# Reshaping a nanobody against a clostridial cell wall hydrolase

The nanobody covered two helices and an N-terminal loop on its target, a cell wall hydrolase from Clostridia. This surface mixed nonpolar, polar and charged side chains, and all three binding loops (CDR1, CDR2 and CDR3) reached it.

Target sequence: MNTTKAALSEQDIPMPVDEYEVLCKIVQAEAGNQDEKGKLLVANVVLNRVEHHVFPDTVTDVVFQDNGGVTQFAPTKNGAYTKSEVTIETMQAVNRALAGEDVSEGALYFKAGTENTWGNHEYLFSHGNHVFFK

Starting nanobody: QVQLVESGGGLVQPGGRLRLSCAASGFTSYIYFYQWYRQSPGTERELVAAISGVFDLTDYGDSVKGRFTISRDNAKTTVYLEMNSLKPEDTATYYCSALISRGFYWGRGTQVTVSS

Computed backbone of the complex, before any changes:
């Protein structure tokens, strides 16, 4: 059996090393204590935003977005991002997301806790300590 | 086009050593992550070792810890697997893999056979 995942065809579009580092660090900071799927889901949300027209088009700008008044990623303001120490488990989950695995059902947001209502956003599901929304 | 080419496989006696190499070419991106996997007929592919230059992290499968060492050269285009204290159960096709841009790429594999 061919174990090579279907790569994007002619795509050798670089993701700069610092973008990969930012993605790994934010996933570690947000989901370091979550299972592999919980980490993959957070990576999916970040990448879904990068691909979505209402969000910035780089991982760094999505993660550090501070205009528009909406808190995007609390770890970027409370020190958890700076302190995060990426583990191999977090890297493996990020690598799955980068290779195209998306289990988020198109989620663009998540919140800690169990509350499944948030303004006009569509509730999708809960996993671990997070609730996911569109 | 991206190419990963493994070399260094062969026949070796139990207790022996081999050094596998994987040369990567045909890309313009930085490679964040290299892996070695192995597979014997009738089994699923097994992670052997992984290395990231971004975080200076390595990882090993439980069955090879302490015996195998993954490393890469300064140009970050070749990854190595030093295999020591080889056992018959290490017999497999060994595959190199790399995360490049948004996909994993795989080599064609190199055969390692550990037998008397």
């Amino acid at each position: 059996m061919n174990t090579t995942k279907a790569a994007l065809s002619e795509q050798d579009i670089p993701m700069p090393v610092d973008e990969y580092e930012v993605l790994c660090k934010i996933v570690q900071a947000e989901a370091g204590n979550q299972d592999e799927k919980g980490k993959l889901l957070v990576a999916n949300v970040v990448l879904n935003r990068v691909e979505h027209h209402v969000f910035p088009d780089t991982v760094t700008d999505v993660v550090f977005q501070d205009n528009g008044g909406v808190t995007q990623f609390a770890p970027t303001k409370n020190g958890a991002y700076t302190k995060s120490e990426v583990t191999i488990e977090t890297m493996q989950a990020v690598n799955r997301a980068l290779a195209g695995e998306d289990v988020s059902e198109g989620a663009l947001y998540f919140k800690a806790g169990t509350e499944n209502t948030w303004g006009n956003h569509e509730y999708l599901f809960s996993h671990g300590n997070h609730v996911f929304f569109k | 086009q991206v190419q990963l080419v493994e070399s260094g496989g062969g026949l070796v006696q139990p207790g022996g050593r081999l050094r596998l190499s994987c040369a990567a070419s045909g890309f313009t991106s930085y490679i964040y992550f290299y892996q070695w996997y192995r597979q014997s007929p009738g089994t699923e592919r097994e992670l052997v070792a992984a290395i990231s230059g971004v975080f200076d992290l390595t990882d090993y499968g439980d069955s090879v810890k302490g015996r195998f060492t993954i490393s890469r050269d300064n140009a970050k285009t070749t990854v190595y697997l030093e295999m020591n204290s080889l056992k018959p159960e290490d017999t497999a096709t060994y595959y190199c893999s790399a995360l490049i841009s948004r996909g994993f790429y795989w080599g064609r594999g190199t055969q390692v056979t550990v037998s008397s």

Residues are numbered sequentially along each chain, not by an antibody scheme. All structures and binding effects were predicted by computation, not measured in a laboratory.

## Design 1: phenylalanine 33 and tyrosine 105 to isoleucine

In CDR1, Phe33 lay against the target's Ile88 and Met91, while Tyr105 in CDR3 had no consistent partner. Changing both to isoleucine was predicted to compromise binding. No reliable complex emerged, and neither substitution could be blamed individually.

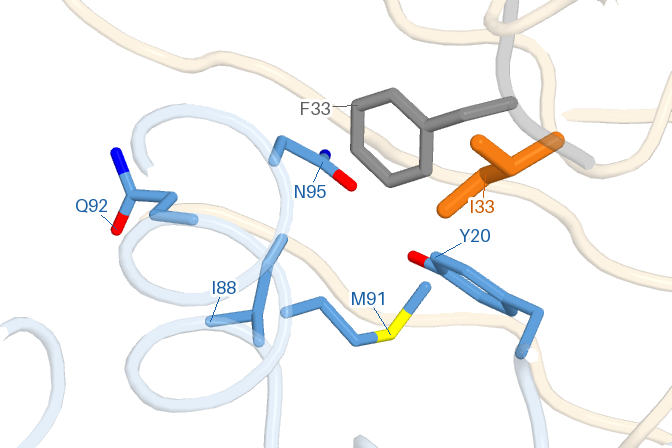
Phenylalanine 33 (gray) to isoleucine (orange), with the target's Ile88, Met91 and Gln92 in blue. In every panel, a dashed line is a polar contact in that particular model; a bond that most other predictions lack is treated as absent in the text.

## Design 2: tyrosine 32 and leucine 99 to phenylalanine

Tyr32 in CDR1 touched the target's Met15, Val17 and Tyr20 and hydrogen-bonded to the Met15 backbone; Leu99 in CDR3 touched the target's Asn95. With both phenylalanines installed, the nanobody was predicted to be a superior binder, and both were kept.

Phe32 retained the packing without the hydrogen bond, and Phe99 also reached the target's Leu98. Elsewhere, the binder's Gln35 gained a hydrogen bond to the target's Gln92. Better nonpolar packing may explain the gain, which belonged to the pair.

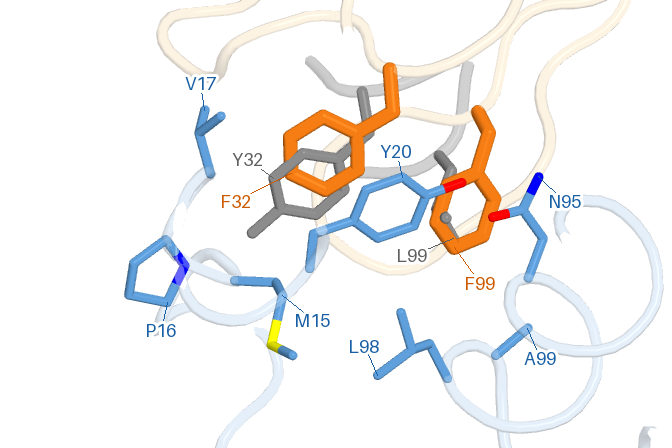
Tyrosine 32 and leucine 99 to phenylalanine, with the target's Met15, Tyr20, Asn95 and Leu98.

## Design 3: serine 52 to glutamate

Ser52 in CDR2 rested on the target's Met91. Once it became glutamate, the predicted grip was far looser than that of the best design so far. The nanobody could not be placed reliably, perhaps because a longer, charged side chain fitted poorly against methionine.

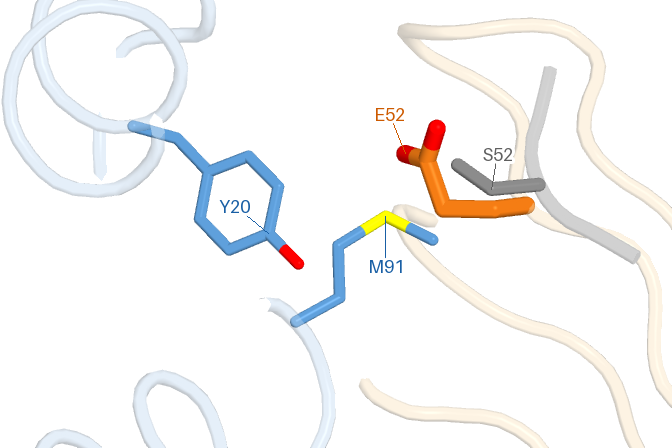
Serine 52 to glutamate, with the target's Tyr20 and Met91.

## Design 4: serine 52 to aspartate, phenylalanine 99 to tyrosine

The binder's Ser52 met the target's Met91, and its Phe99 met Asn95 and Leu98 on the same helix. Making both substitutions was expected to compromise binding severely. No dependable arrangement was found. An acid at position 52 was again suspect, although the tyrosine hydroxyl could also have contributed.

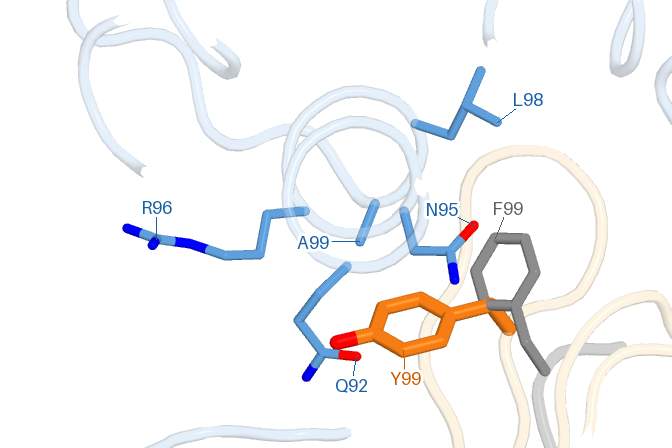
Phenylalanine 99 to tyrosine, with the target's Asn95, Leu98 and Ala99.

## Design 5: leucine 57 to phenylalanine

Leu57 in CDR2 contacted the target's Thr87 and Ile88. With phenylalanine installed, the modelled nanobody was an inferior binder. The ring traded Thr87 for the target's Met91, and the binder's Gln35 lost its hydrogen bond. The extra bulk may have shifted the fit along this helix.

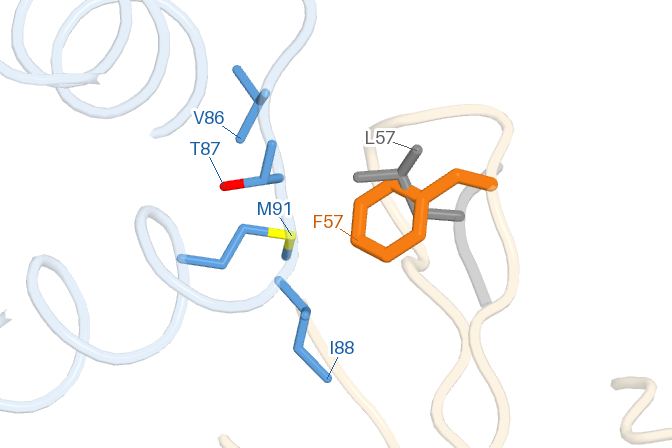
Leucine 57 to phenylalanine, with the target's Thr87, Ile88 and Met91.

## Design 6: aspartate 59 to valine

Asp59 in CDR2 touched the target's Ile88, close to the like charge of Glu89. Once valine replaced it, the computed grip loosened. Valine still touched Ile88, but the binder's Ala50 no longer did, and its Gln35 lost the bond to the target. Removing an apparent repulsion seemingly did not repay the disturbance nearby.

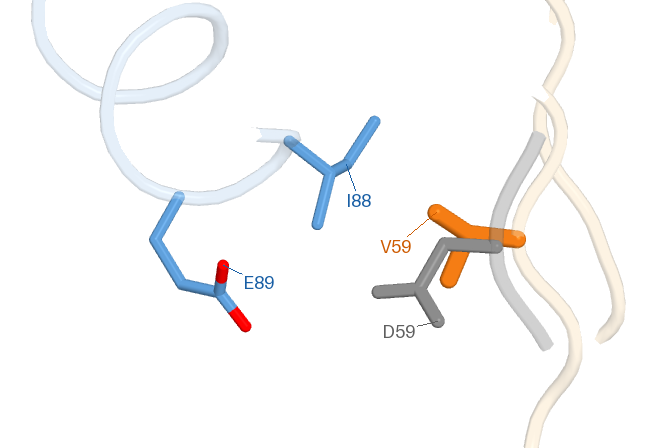
Aspartate 59 to valine, with the target's Ile88 and Glu89.

## Design 7: phenylalanine 32 to tryptophan, glutamine 35 to leucine

In CDR1, Phe32 covered the target's Met15, Val17 and Tyr20, and Gln35 bonded to the target's Gln92. Together, the substitutions were predicted to impair binding greatly. No trustworthy complex resulted. Tryptophan may have been too large, and leucine's side chain cannot hydrogen-bond, but these effects were not separated.

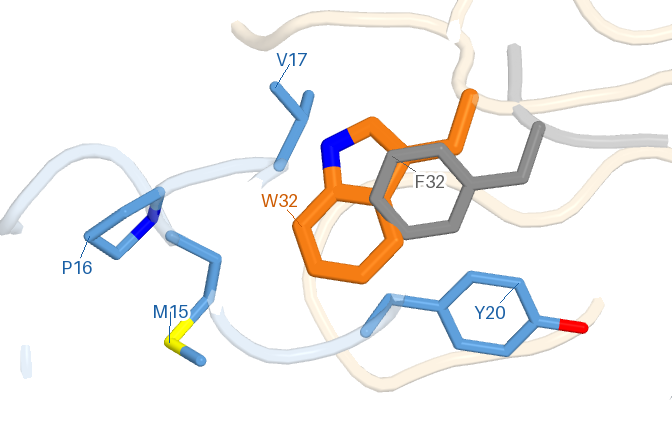
Phenylalanine 32 to tryptophan, with the target's Met15, Val17 and Tyr20.

## Design 8: phenylalanine 32 to lysine

The binder's Phe32, on that same patch, was next changed alone. With lysine installed, the prediction was an inferior binder. Lysine kept the target's Tyr20 but lost Met15 and Val17, suggesting that a slender, charged chain covered this nonpolar surface less well than a ring.

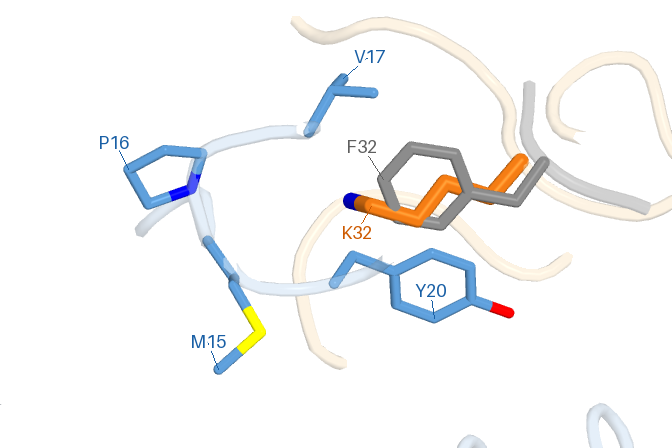
Phenylalanine 32 to lysine, with the target's Met15, Val17 and Tyr20.

## Design 9: serine 101 to phenylalanine

Ser101 in CDR3 only grazed the target's Gln11. Once it became phenylalanine, the nanobody was expected to grip about as tightly as the best design so far, so serine stayed. The ring reached the target's Asp12 and Pro14, but added packing on this loop apparently offered little.

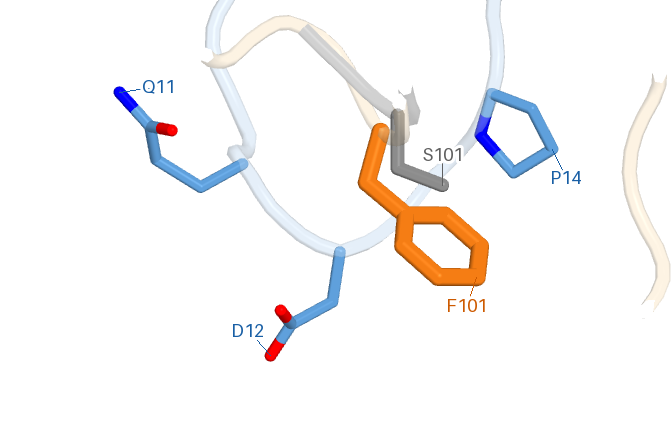
Serine 101 to phenylalanine, with the target's Gln11, Asp12 and Pro14.

## Design 10: phenylalanine 33 to valine

The binder's Phe33 now contacted the target's Ile88, Met91 and Gln92. Substituting valine was predicted to improve binding, and it was carried forward.

Valine touched only Met91, while the binder's Arg102 gained contacts with the target's Glu10 and Met15, including a hydrogen bond to the Glu10 backbone. A smaller residue may have let the nanobody settle differently, although the similar isoleucine had fared poorly in design 1, in another background and with a second substitution. The binder's Gln35 lost its hydrogen bond here too, so that bond appeared dispensable.

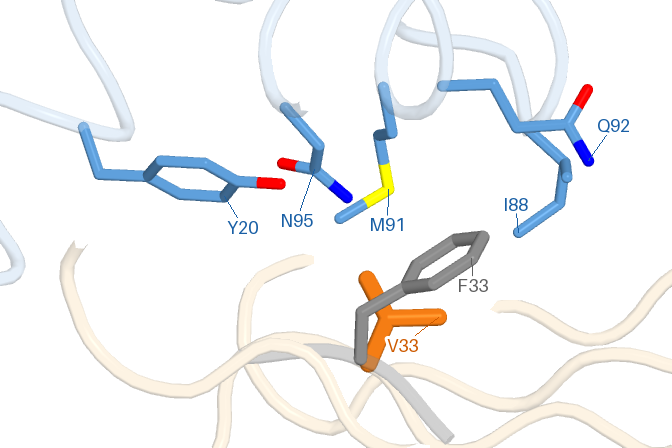
Phenylalanine 33 to valine, with the target's Ile88, Met91 and Gln92.

## Design 11: serine 101 to aspartate

The binder's Ser101 now lay against the target's Pro14 and hydrogen-bonded to the Met15 backbone. With aspartate installed, the nanobody was computed to be an equivalent binder, and serine was retained. Aspartate preserved both interactions, which probably explained the tie, although the binder's Arg102 let go of the target's Glu10.

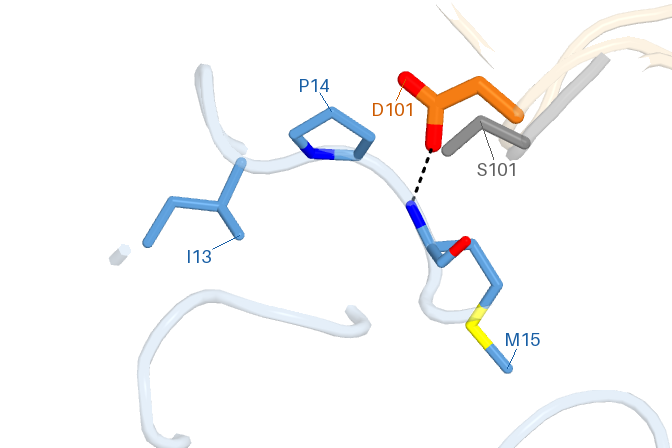
Serine 101 to aspartate, with the target's Ile13, Pro14 and Met15.

## Design 12: arginine 102 to lysine

Arg102 in CDR3 touched the target's Glu10 and Met15 and bonded to the Glu10 backbone. Once lysine took its place, the predicted grip was looser. Lysine merely brushed the target's Ile13, Leu98 and Ala99, while the binder's Ser29 gained contact with the target's Pro14. Charge was conserved, so arginine's reach and broad guanidinium group probably mattered.

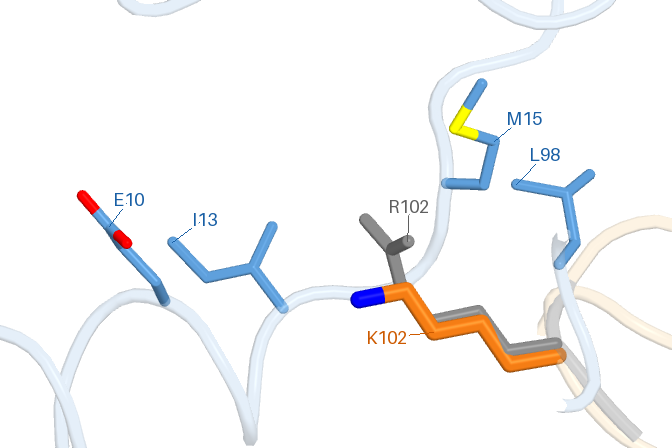
Arginine 102 to lysine, with the target's Glu10, Ile13, Met15 and Leu98.

## Design 13: serine 101 to glycine

The binder's Ser101 still engaged the target's Pro14 and Met15. Removing its side chain was predicted to improve binding, and glycine was kept.

Glycine hardly contacted the target, but Thr28 and Ser29 in CDR1 gained hydrogen bonds to the target's Asp12. The binder's Val54 and Arg102 released the target's Tyr20 and Glu10, respectively. Since phenylalanine and aspartate had changed little, glycine's backbone freedom may have allowed the better fit.

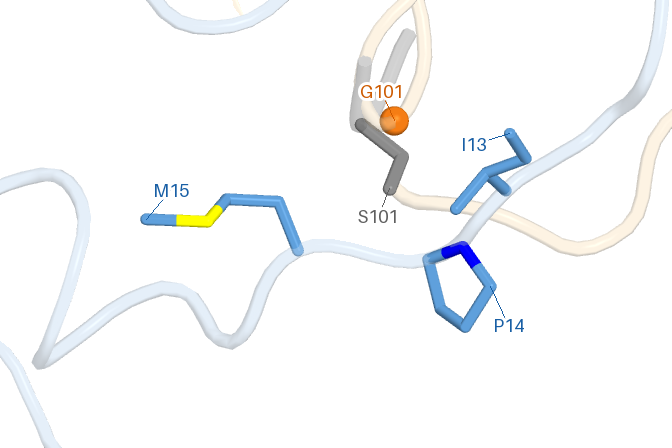
Serine 101 to glycine, with the target's Ile13, Pro14 and Met15.

## Design 14: phenylalanine 55 to histidine

Phe55 in CDR2 bridged both helices, touching the target's Tyr20, Glu21, Cys24, Val86 and Met91. With histidine installed, the modelled nanobody was a far inferior binder. It docked differently, with histidine hydrogen-bonding to the target's Pro16, Asp18 and Glu21. The polar ring probably suited the original, largely nonpolar pocket poorly.

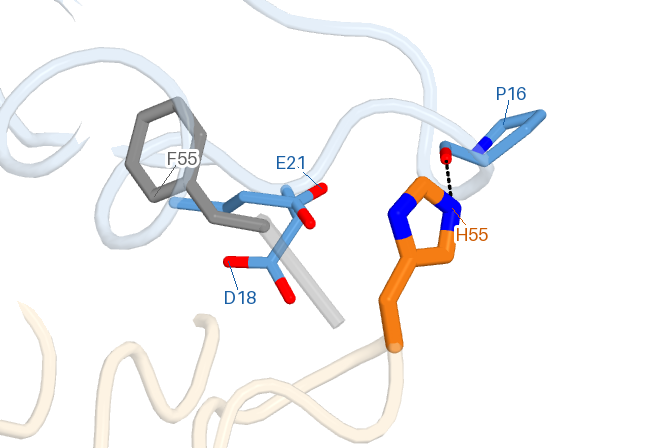
Phenylalanine 55 to histidine, with the earlier binder overlaid on the new placement near the target's Pro16, Asp18 and Glu21.

## Design 15: valine 54 to methionine

Val54 in CDR2 touched the target's Glu21. Once it became methionine, the expected grip roughly matched that of the best design so far, and valine remained. Methionine also reached the target's Val17 and Tyr20, but the cost of ordering a flexible chain may have offset that packing.

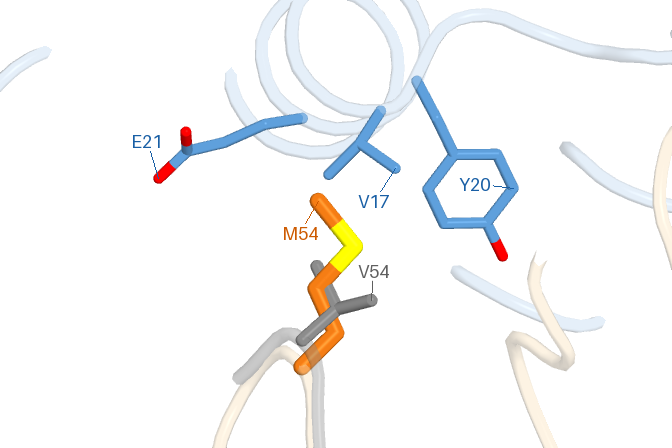
Valine 54 to methionine, with the target's Val17, Tyr20 and Glu21.

## Design 16: phenylalanine 104 to aspartate

Phe104 in CDR3 lay across the target's Asn95, Arg96 and Ala99. Substituting aspartate was predicted to compromise binding severely. Aspartate found no lasting partner, not even Arg96, and CDR1 lost its bonds to the target's Asp12, despite added CDR2 packing. This site apparently needed a broad surface more than an opposite charge.

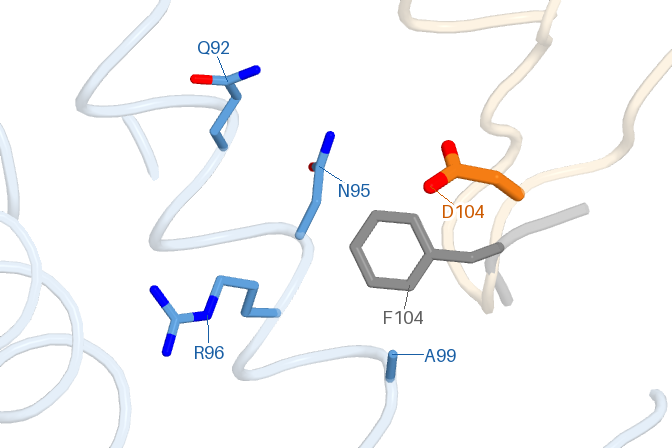
Phenylalanine 104 to aspartate, with the target's Asn95, Arg96 and Ala99.

## What this target wants from a binder

Design 13 was the best overall, with a confidently modelled interface and far better predicted binding than the start. It carried tyrosine 32 to phenylalanine, phenylalanine 33 to valine, leucine 99 to phenylalanine and serine 101 to glycine.

Final nanobody: QVQLVESGGGLVQPGGRLRLSCAASGFTSYIFVYQWYRQSPGTERELVAAISGVFDLTDYGDSVKGRFTISRDNAKTTVYLEMNSLKPEDTATYYCSAFIGRGFYWGRGTQVTVSS

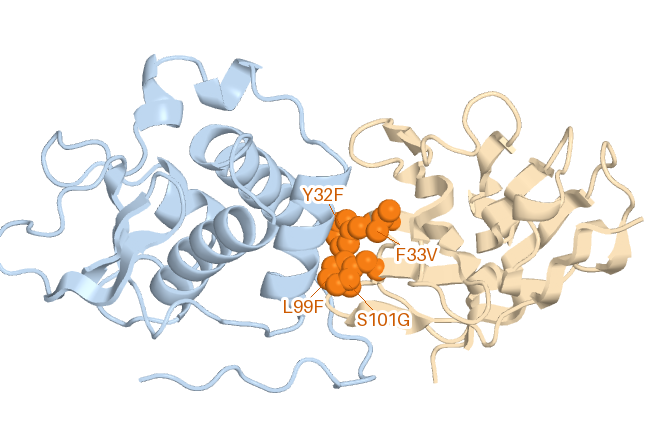
The final complex, with the target pale blue, the binder pale orange and the substituted side chains as orange spheres.

The predictions favored an interface carried by four binder phenylalanines: 32 on the target's Met15, Val17 and Tyr20; 55 between the helices; and 99 and 104 around the target's Asn95. Those at 32 and 99 were introduced only as a pair. Facing the target's Ile88 and Met91, the preferred binder residues were modest in size: Val33, Ser52, Leu57 and Asp59. Along the target's N-terminal loop, the predictions favored the binder's Gly101 and Arg102, with its Thr28 and Ser29 bonding to the target's Asp12.

They disfavored lysine at binder positions 32 and 102, acids at 52 and 104, histidine at 55, phenylalanine at 57 and valine at 59. Larger side chains at 54 and 101 added contacts without predicted benefit, whereas smaller ones at 33 and 101 improved the computed fit.